Q: The target is the transcription antitermination protein NusB from Pseudomonadota: MTETPHRRPRRGRSASRELALQALYQWQLGGQRGQDVLLEFLAERMTPAADTEFFKELVMQVTERSAELDAVLGEFSDRPTAQLDPVEHGVLLIGLYELAHRVEIPWRVVINEAVDLCRRYGGSDSHRFVNALLDRAARRYRALETGAAG

The starting binder is: VDAIERRFERLLRRFLRRQGFDPEDAPILVDIALRRFRRQARYFRRHAGRSGDGDSDRAEDRLLRRLFAEFFFFVQDFRRARRDDDEDRDD

Predicted starting complex, target first:
């Protein structure tokens, strides 16, 4: 049995972020509240590989805080958040939430996970856009952690 | 259900055409998506009214949005798996 972890980064919190992106994508299409999307995923879409509590946190906190998070995105984005691609938007919402409210997660991990999701599901330039935006946001939310990078 | 399924199929075929999928692969992907649609439509119909939503048009729209969102991620995973295979073989 060959160990090739390169092709299987879908365990724990990484799997939770991926599922949360899927839930947030569906939520953005409209017609459901965040709680309704969450309950649907918990009943029908969860896998044992994912950290269920982290997944629940991401979906509920992002959808409940969406106006707050969109306002912050608007400060860093040259265009209205409503015009963002739904994959990019979902990834940015997750990343901003983690930077602001999960300070024990290193900012480089937050950005790397966001870039990975964009490489998997976004357009060809999505990862560059998301990386640049979250780097600026990290300087705001994680100033001591990022101060040497400047 | 039949009208919704035909609408879903048209959206799938248009989406795949815009994504530039090989015509040989498109029928397979559509078939997979339609099988998932029929399974979900069966469960949806059996459990109709569980949420207390009495508007069947809204329920149908939620089903279509759910299935299209699921299909979007499935297609991206399919593309990524094919790129990973090509990248491994370029060595």

A: Nothing here has been assayed; every structure and every effect on binding is a model's prediction.

Q: Is F73W in the binder likely to gain or lose affinity?

A: Likely to lose it. F73, on the binder's third helix, nestles against the target's L21, Q22, Y25 and Y121. With tryptophan there is no reliable bound arrangement, which suggests the larger double ring does not fit. The starting design remains the running best.

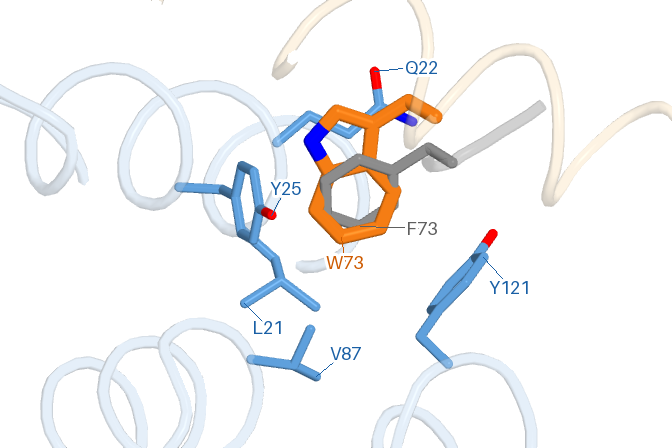
F73W near target L21, Q22, Y25 and Y121, with the old side chain gray, the new one orange and target residues blue. The close-ups each come from a single predicted structure, whose polar contacts are dashed; the text goes by what most predictions agree on, which may be fewer bonds.

Q: R83M: good idea or bad idea for binding?

A: Neither, really; predicted binding holds steady. The binder shifts its placement, but neither arginine nor methionine at this third-helix position keeps a lasting contact with the target. R83 stays.

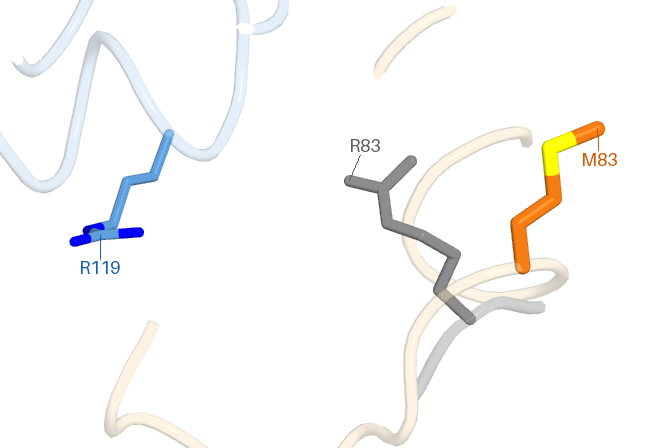
R83M, shown with target R119.

Q: What effect does the binder mutation D85E have on affinity?

A: No discernible effect is predicted. The mutation lengthens an acidic side chain late in the third helix, and neither version engages the target consistently. It is not kept.

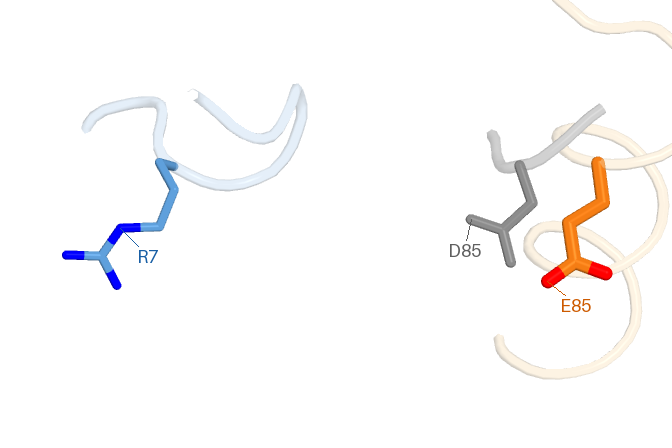
Binder D85E, shown with target R7.

Q: Is R50Y+D85E likely to gain or lose affinity?

A: Likely neither. Binder position 50, in the second helix, has no persistent partner on the target as arginine or tyrosine, and position 85 again finds none. The running best is unchanged.

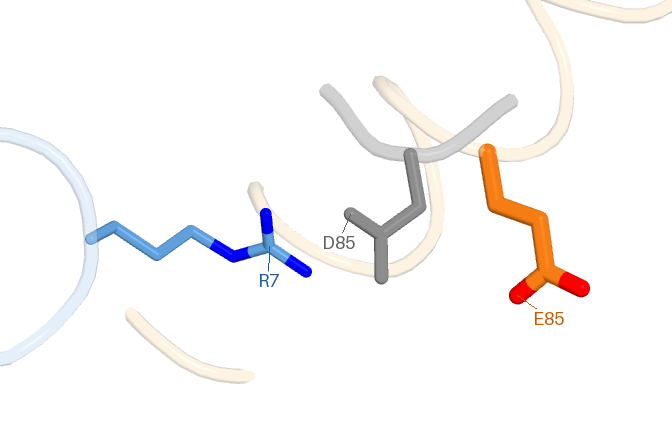
D85E from the R50Y+D85E step, with target R7.

Q: Is R66K a good idea or a bad one?

A: A good one; predicted affinity rises. The binder's R66, in the third helix, lies against target Q26 and E40 and forms salt bridges with E40 and E44, but it also comes close to the positive R45. Lysine preserves the favorable contacts without that close approach, so it plausibly serves the acidic pair with less repulsion. R66K enters the running best.

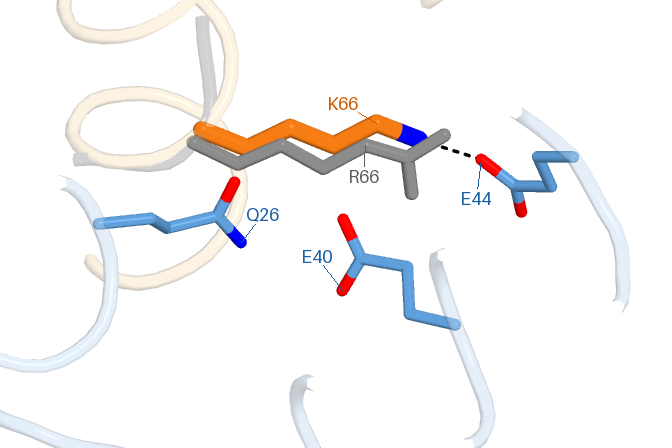
R66K with target Q26, E40 and E44.

Q: How does R18K+F72V affect affinity?

A: Computed affinity increases. Binder position 18, in the first helix, makes no lasting target contact either way. In the third helix, F72 touches target Y25 and V87, whereas valine touches only Y25. A salt bridge from binder D77 to target R120 also disappears. These losses do not explain the gain, and neither mutation can be credited alone. Both are carried forward.

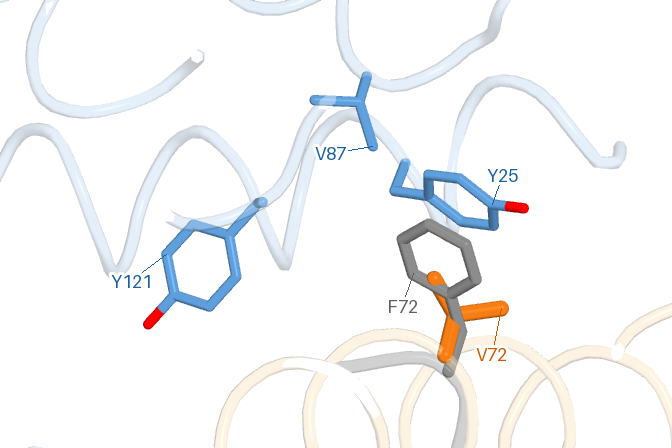
F72V with target Y25, V87 and Y121.

Q: Would A69P gain or lose affinity?

A: It is likely to lose a great deal. The binder's A69 rests against target Y25 and Q26, and with proline the complex has no dependable structure. Proline lacks the backbone hydrogen a helix needs, so it probably distorts the third helix right at the interface. Alanine stays.

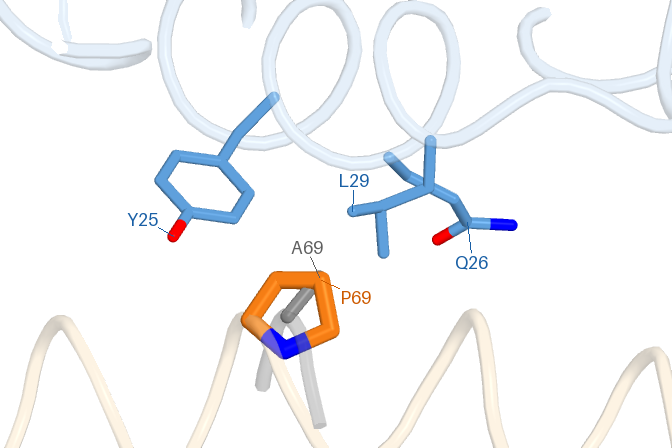
A69P with target Y25, Q26 and L29.

Q: Good idea or bad idea: F73N?

A: Bad idea; predicted binding drops sharply, and no convincing docking remains. Asparagine is small and polar, and presumably cannot replace the nonpolar surface that phenylalanine presents to target L21, Q22, Y25 and Y121. F73 is retained.

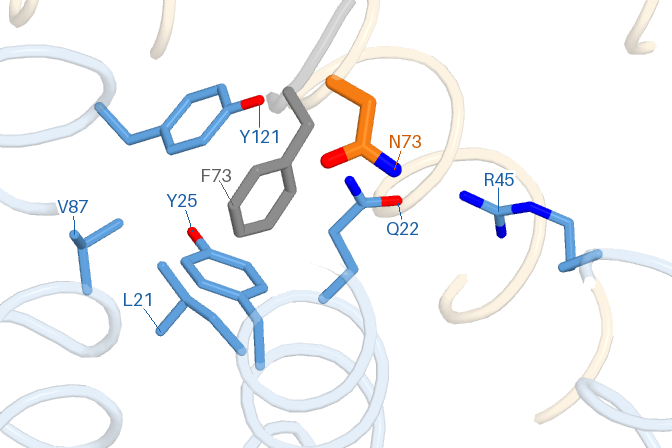
F73N laid onto the earlier design's pose, with target L21, Q22, Y25 and Y121.

Q: What does Q19R do to affinity?

A: Affinity is predicted to increase. The binder's Q19, in the first helix, has no steady hold on the target. Arginine forms a salt bridge with the target's D85, hydrogen-bonds to the backbone of Y121 and lies along the loop residues G122 and G123. Binder Q76 also gains a hydrogen bond to the Y121 backbone, while binder R80 loses one to the backbone of target R119. Arginine's reach and charge appear to give the binder an extra anchor, and it joins the running best.

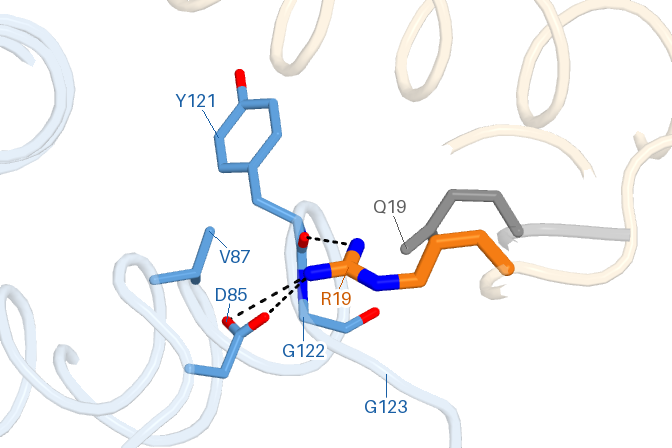
Q19R with target D85, Y121, G122 and G123.

Q: Is V72T likely to gain or lose affinity?

A: Likely to lose it, by a wide margin. Threonine still touches target Y25, but the binder's F68 no longer does. Threonine has nearly valine's shape, with a hydroxyl in place of a methyl, so the inference is that this spot needs a nonpolar side chain. V72 stays.

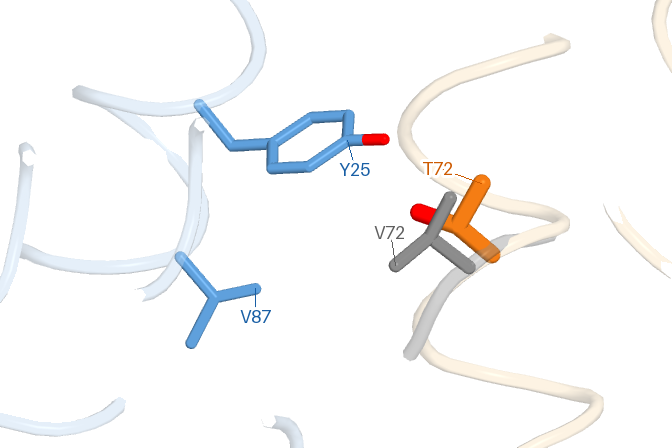
V72T with target Y25 and V87.

Q: E9L+A69T: good or bad for binding?

A: Bad; modelled binding drops. Binder position 9, in the first helix, has no regular target contact before or after. Threonine at 69 still meets target Y25 and Q26, but binder K66 stops lying against Q26 and E40, and binder R19 slips off G123. The branched side chain may push the helix out of place, though this step cannot separate the two mutations. Neither is kept.

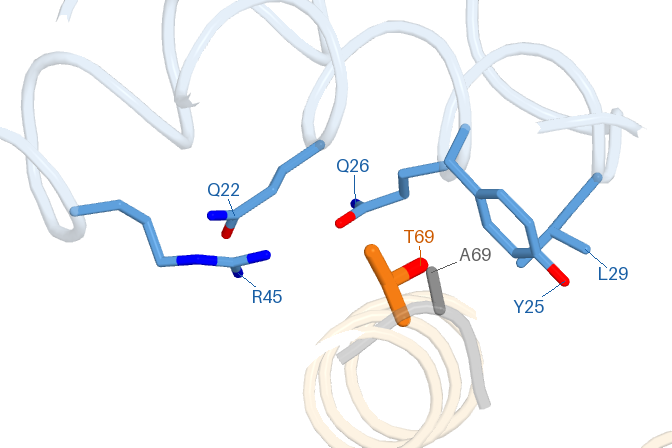
A69T with target Q22, Y25, Q26 and L29.

Q: What is the effect of A69L+R80Y?

A: Predicted affinity decreases steeply, and the binder has no well-defined position on the target. Leucine may be too bulky where alanine meets target Y25 and Q26. The binder's R80, further along the third helix, leans on target R120 and hydrogen-bonds to its backbone despite their like charges, and tyrosine might not reproduce that. Either mutation could be responsible, and both are dropped.

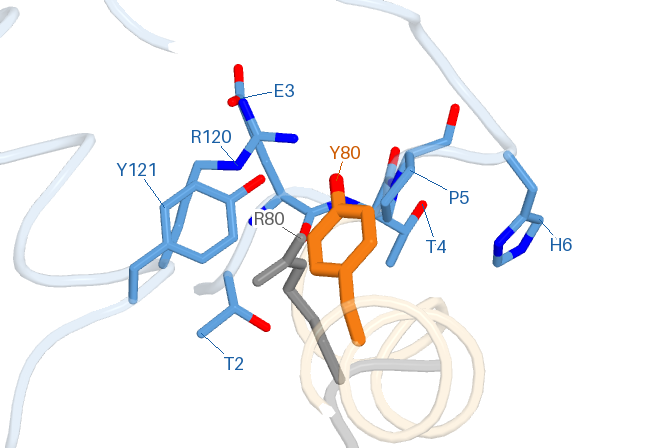
R80Y laid onto the earlier design's pose, with target R120, Y121 and residues T2 to H6.

Q: Is F68L+R80E likely to gain or lose affinity?

A: Likely to lose heavily. Leucine at binder position 68 touches target L29 instead of Y25. Glutamate at 80 stays against target R120, removes the like-charge pairing and forms a salt bridge with target R7, but gives up the hydrogen bond to the R120 backbone. The better charge match does not rescue the pair. Losing the ring against Y25 may matter, but that is not isolated here. The running best stands.

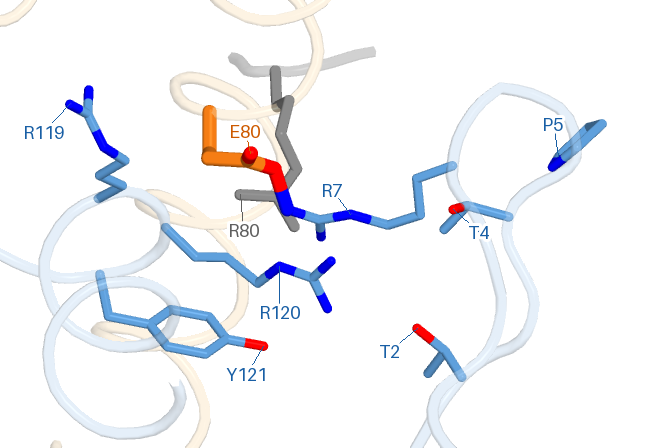
R80E with target R7, R119, R120 and Y121.

Q: Is F73V+D77W a good idea or a bad one?

A: A bad one; computed binding falls a long way, with no trustworthy complex. Tryptophan removes the binder's negative D77 from beside target E18, which could ease repulsion, but it adds considerable bulk. Valine is probably too short to span target L21, Q22, Y25 and Y121. That fits the earlier results at 73, although D77W may contribute. Neither goes forward.

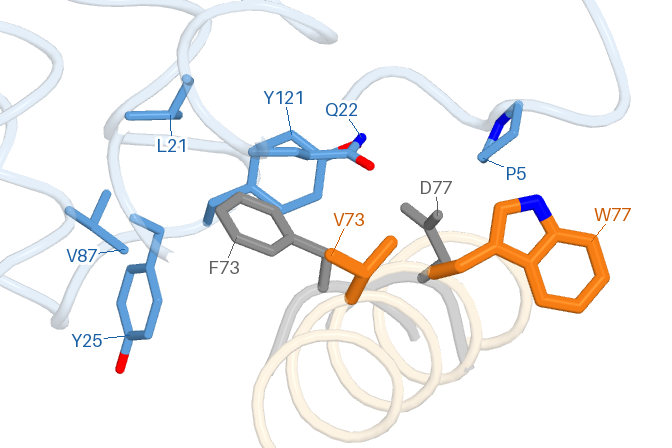
F73V+D77W laid onto the earlier design's pose, with target P5, L21, Q22, Y25 and Y121.

Q: How does F73Y affect affinity?

A: A large decrease is predicted, again without a settled binding mode. Tyrosine adds only a hydroxyl to the ring, but the site formed by target L21, Q22, Y25 and Y121 may have neither room nor a partner for it. It seems to select for both size and nonpolar character, so F73 stays.

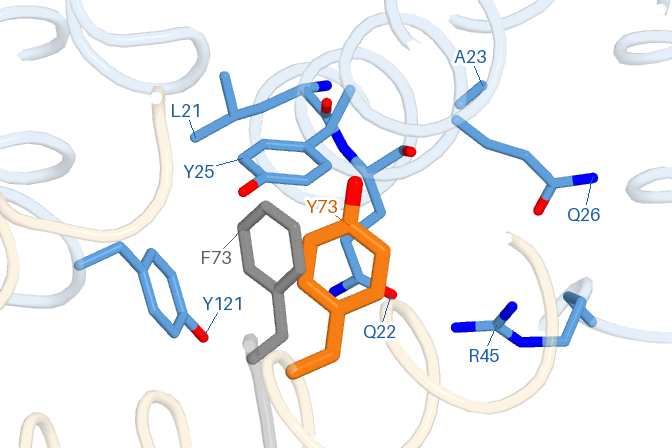
F73Y laid onto the earlier design's pose, with target L21, Q22, Y25 and Y121.

Q: Would F68W gain or lose affinity?

A: It is likely to lose substantially. Tryptophan trades phenylalanine's packing against target Y25 for a hydrogen bond to it and a contact with L29. Meanwhile binder R65 no longer rests on target G30, nor K66 on Q26 and E40. The larger ring may displace this stretch of helix, and like leucine it fails to sit against Y25. It is not kept.

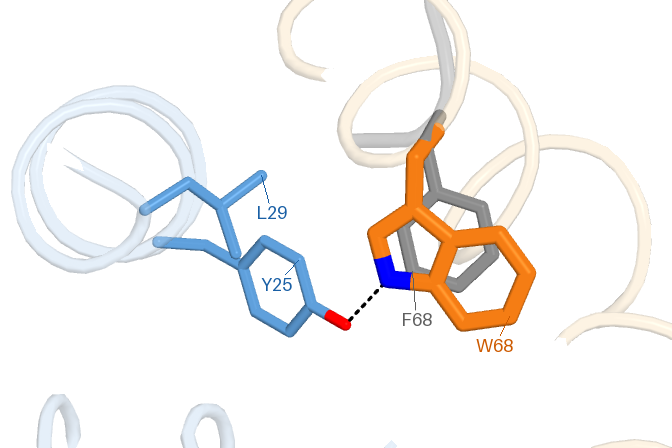
F68W with target Y25 and L29.

Q: A69G: good idea or bad idea?

A: Bad idea; predicted binding drops. Alanine's methyl fits against target Y25 and Q26, while glycine only grazes Y25 and L29. Glycine probably leaves a gap and makes the helix less stable, so alanine remains.

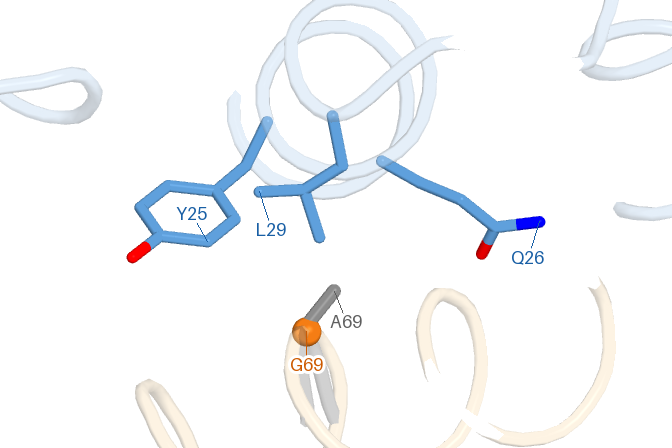
A69G with target Y25, Q26 and L29.

Q: Which design is best overall?

A: The one carrying R18K+Q19R+R66K+F72V, with a confidently modelled interface and far better predicted binding than the start: VDAIERRFERLLRRFLRKRGFDPEDAPILVDIALRRFRRQARYFRRHAGRSGDGDSDRAEDRLLRKLFAEFVFFVQDFRRARRDDDEDRDD

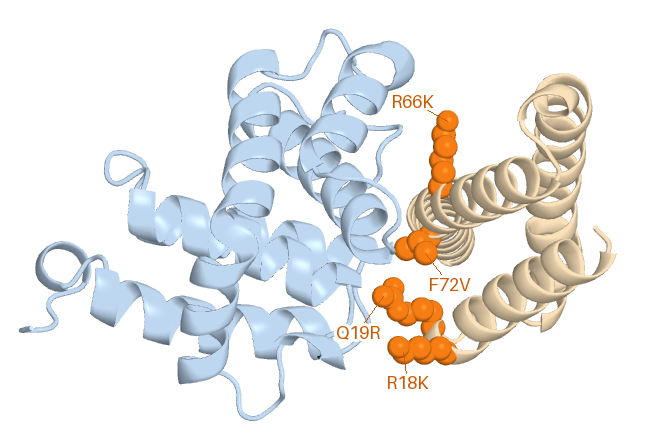
The final complex, with the target pale blue, the binder pale orange and side chains that differ from the start as orange spheres.

Q: What does this target want from a binder?

A: The predictions favor a helix with closely fitted nonpolar side chains around target Y25: phenylalanine at binder positions 68 and 73, alanine at 69 and valine at 72, though valine's gain comes only in company with R18K.

Around that core they favor lysine at 66 for target E40 and E44, and arginine at 19 for target D85 and the Y121 to G123 loop. Binder E70 pairs with target R45, while R65, Q76 and R80 hydrogen-bond to the target backbone, though none of these is tested alone.

They disfavor larger or more polar side chains at 73, tryptophan at 68, threonine at 72, and proline, glycine or probably added bulk at 69. The substitutions tried at binder positions 50, 83 and 85 offer no predicted gain, and a new salt bridge or hydrogen bond is no guarantee of one when the packing around Y25 is lost.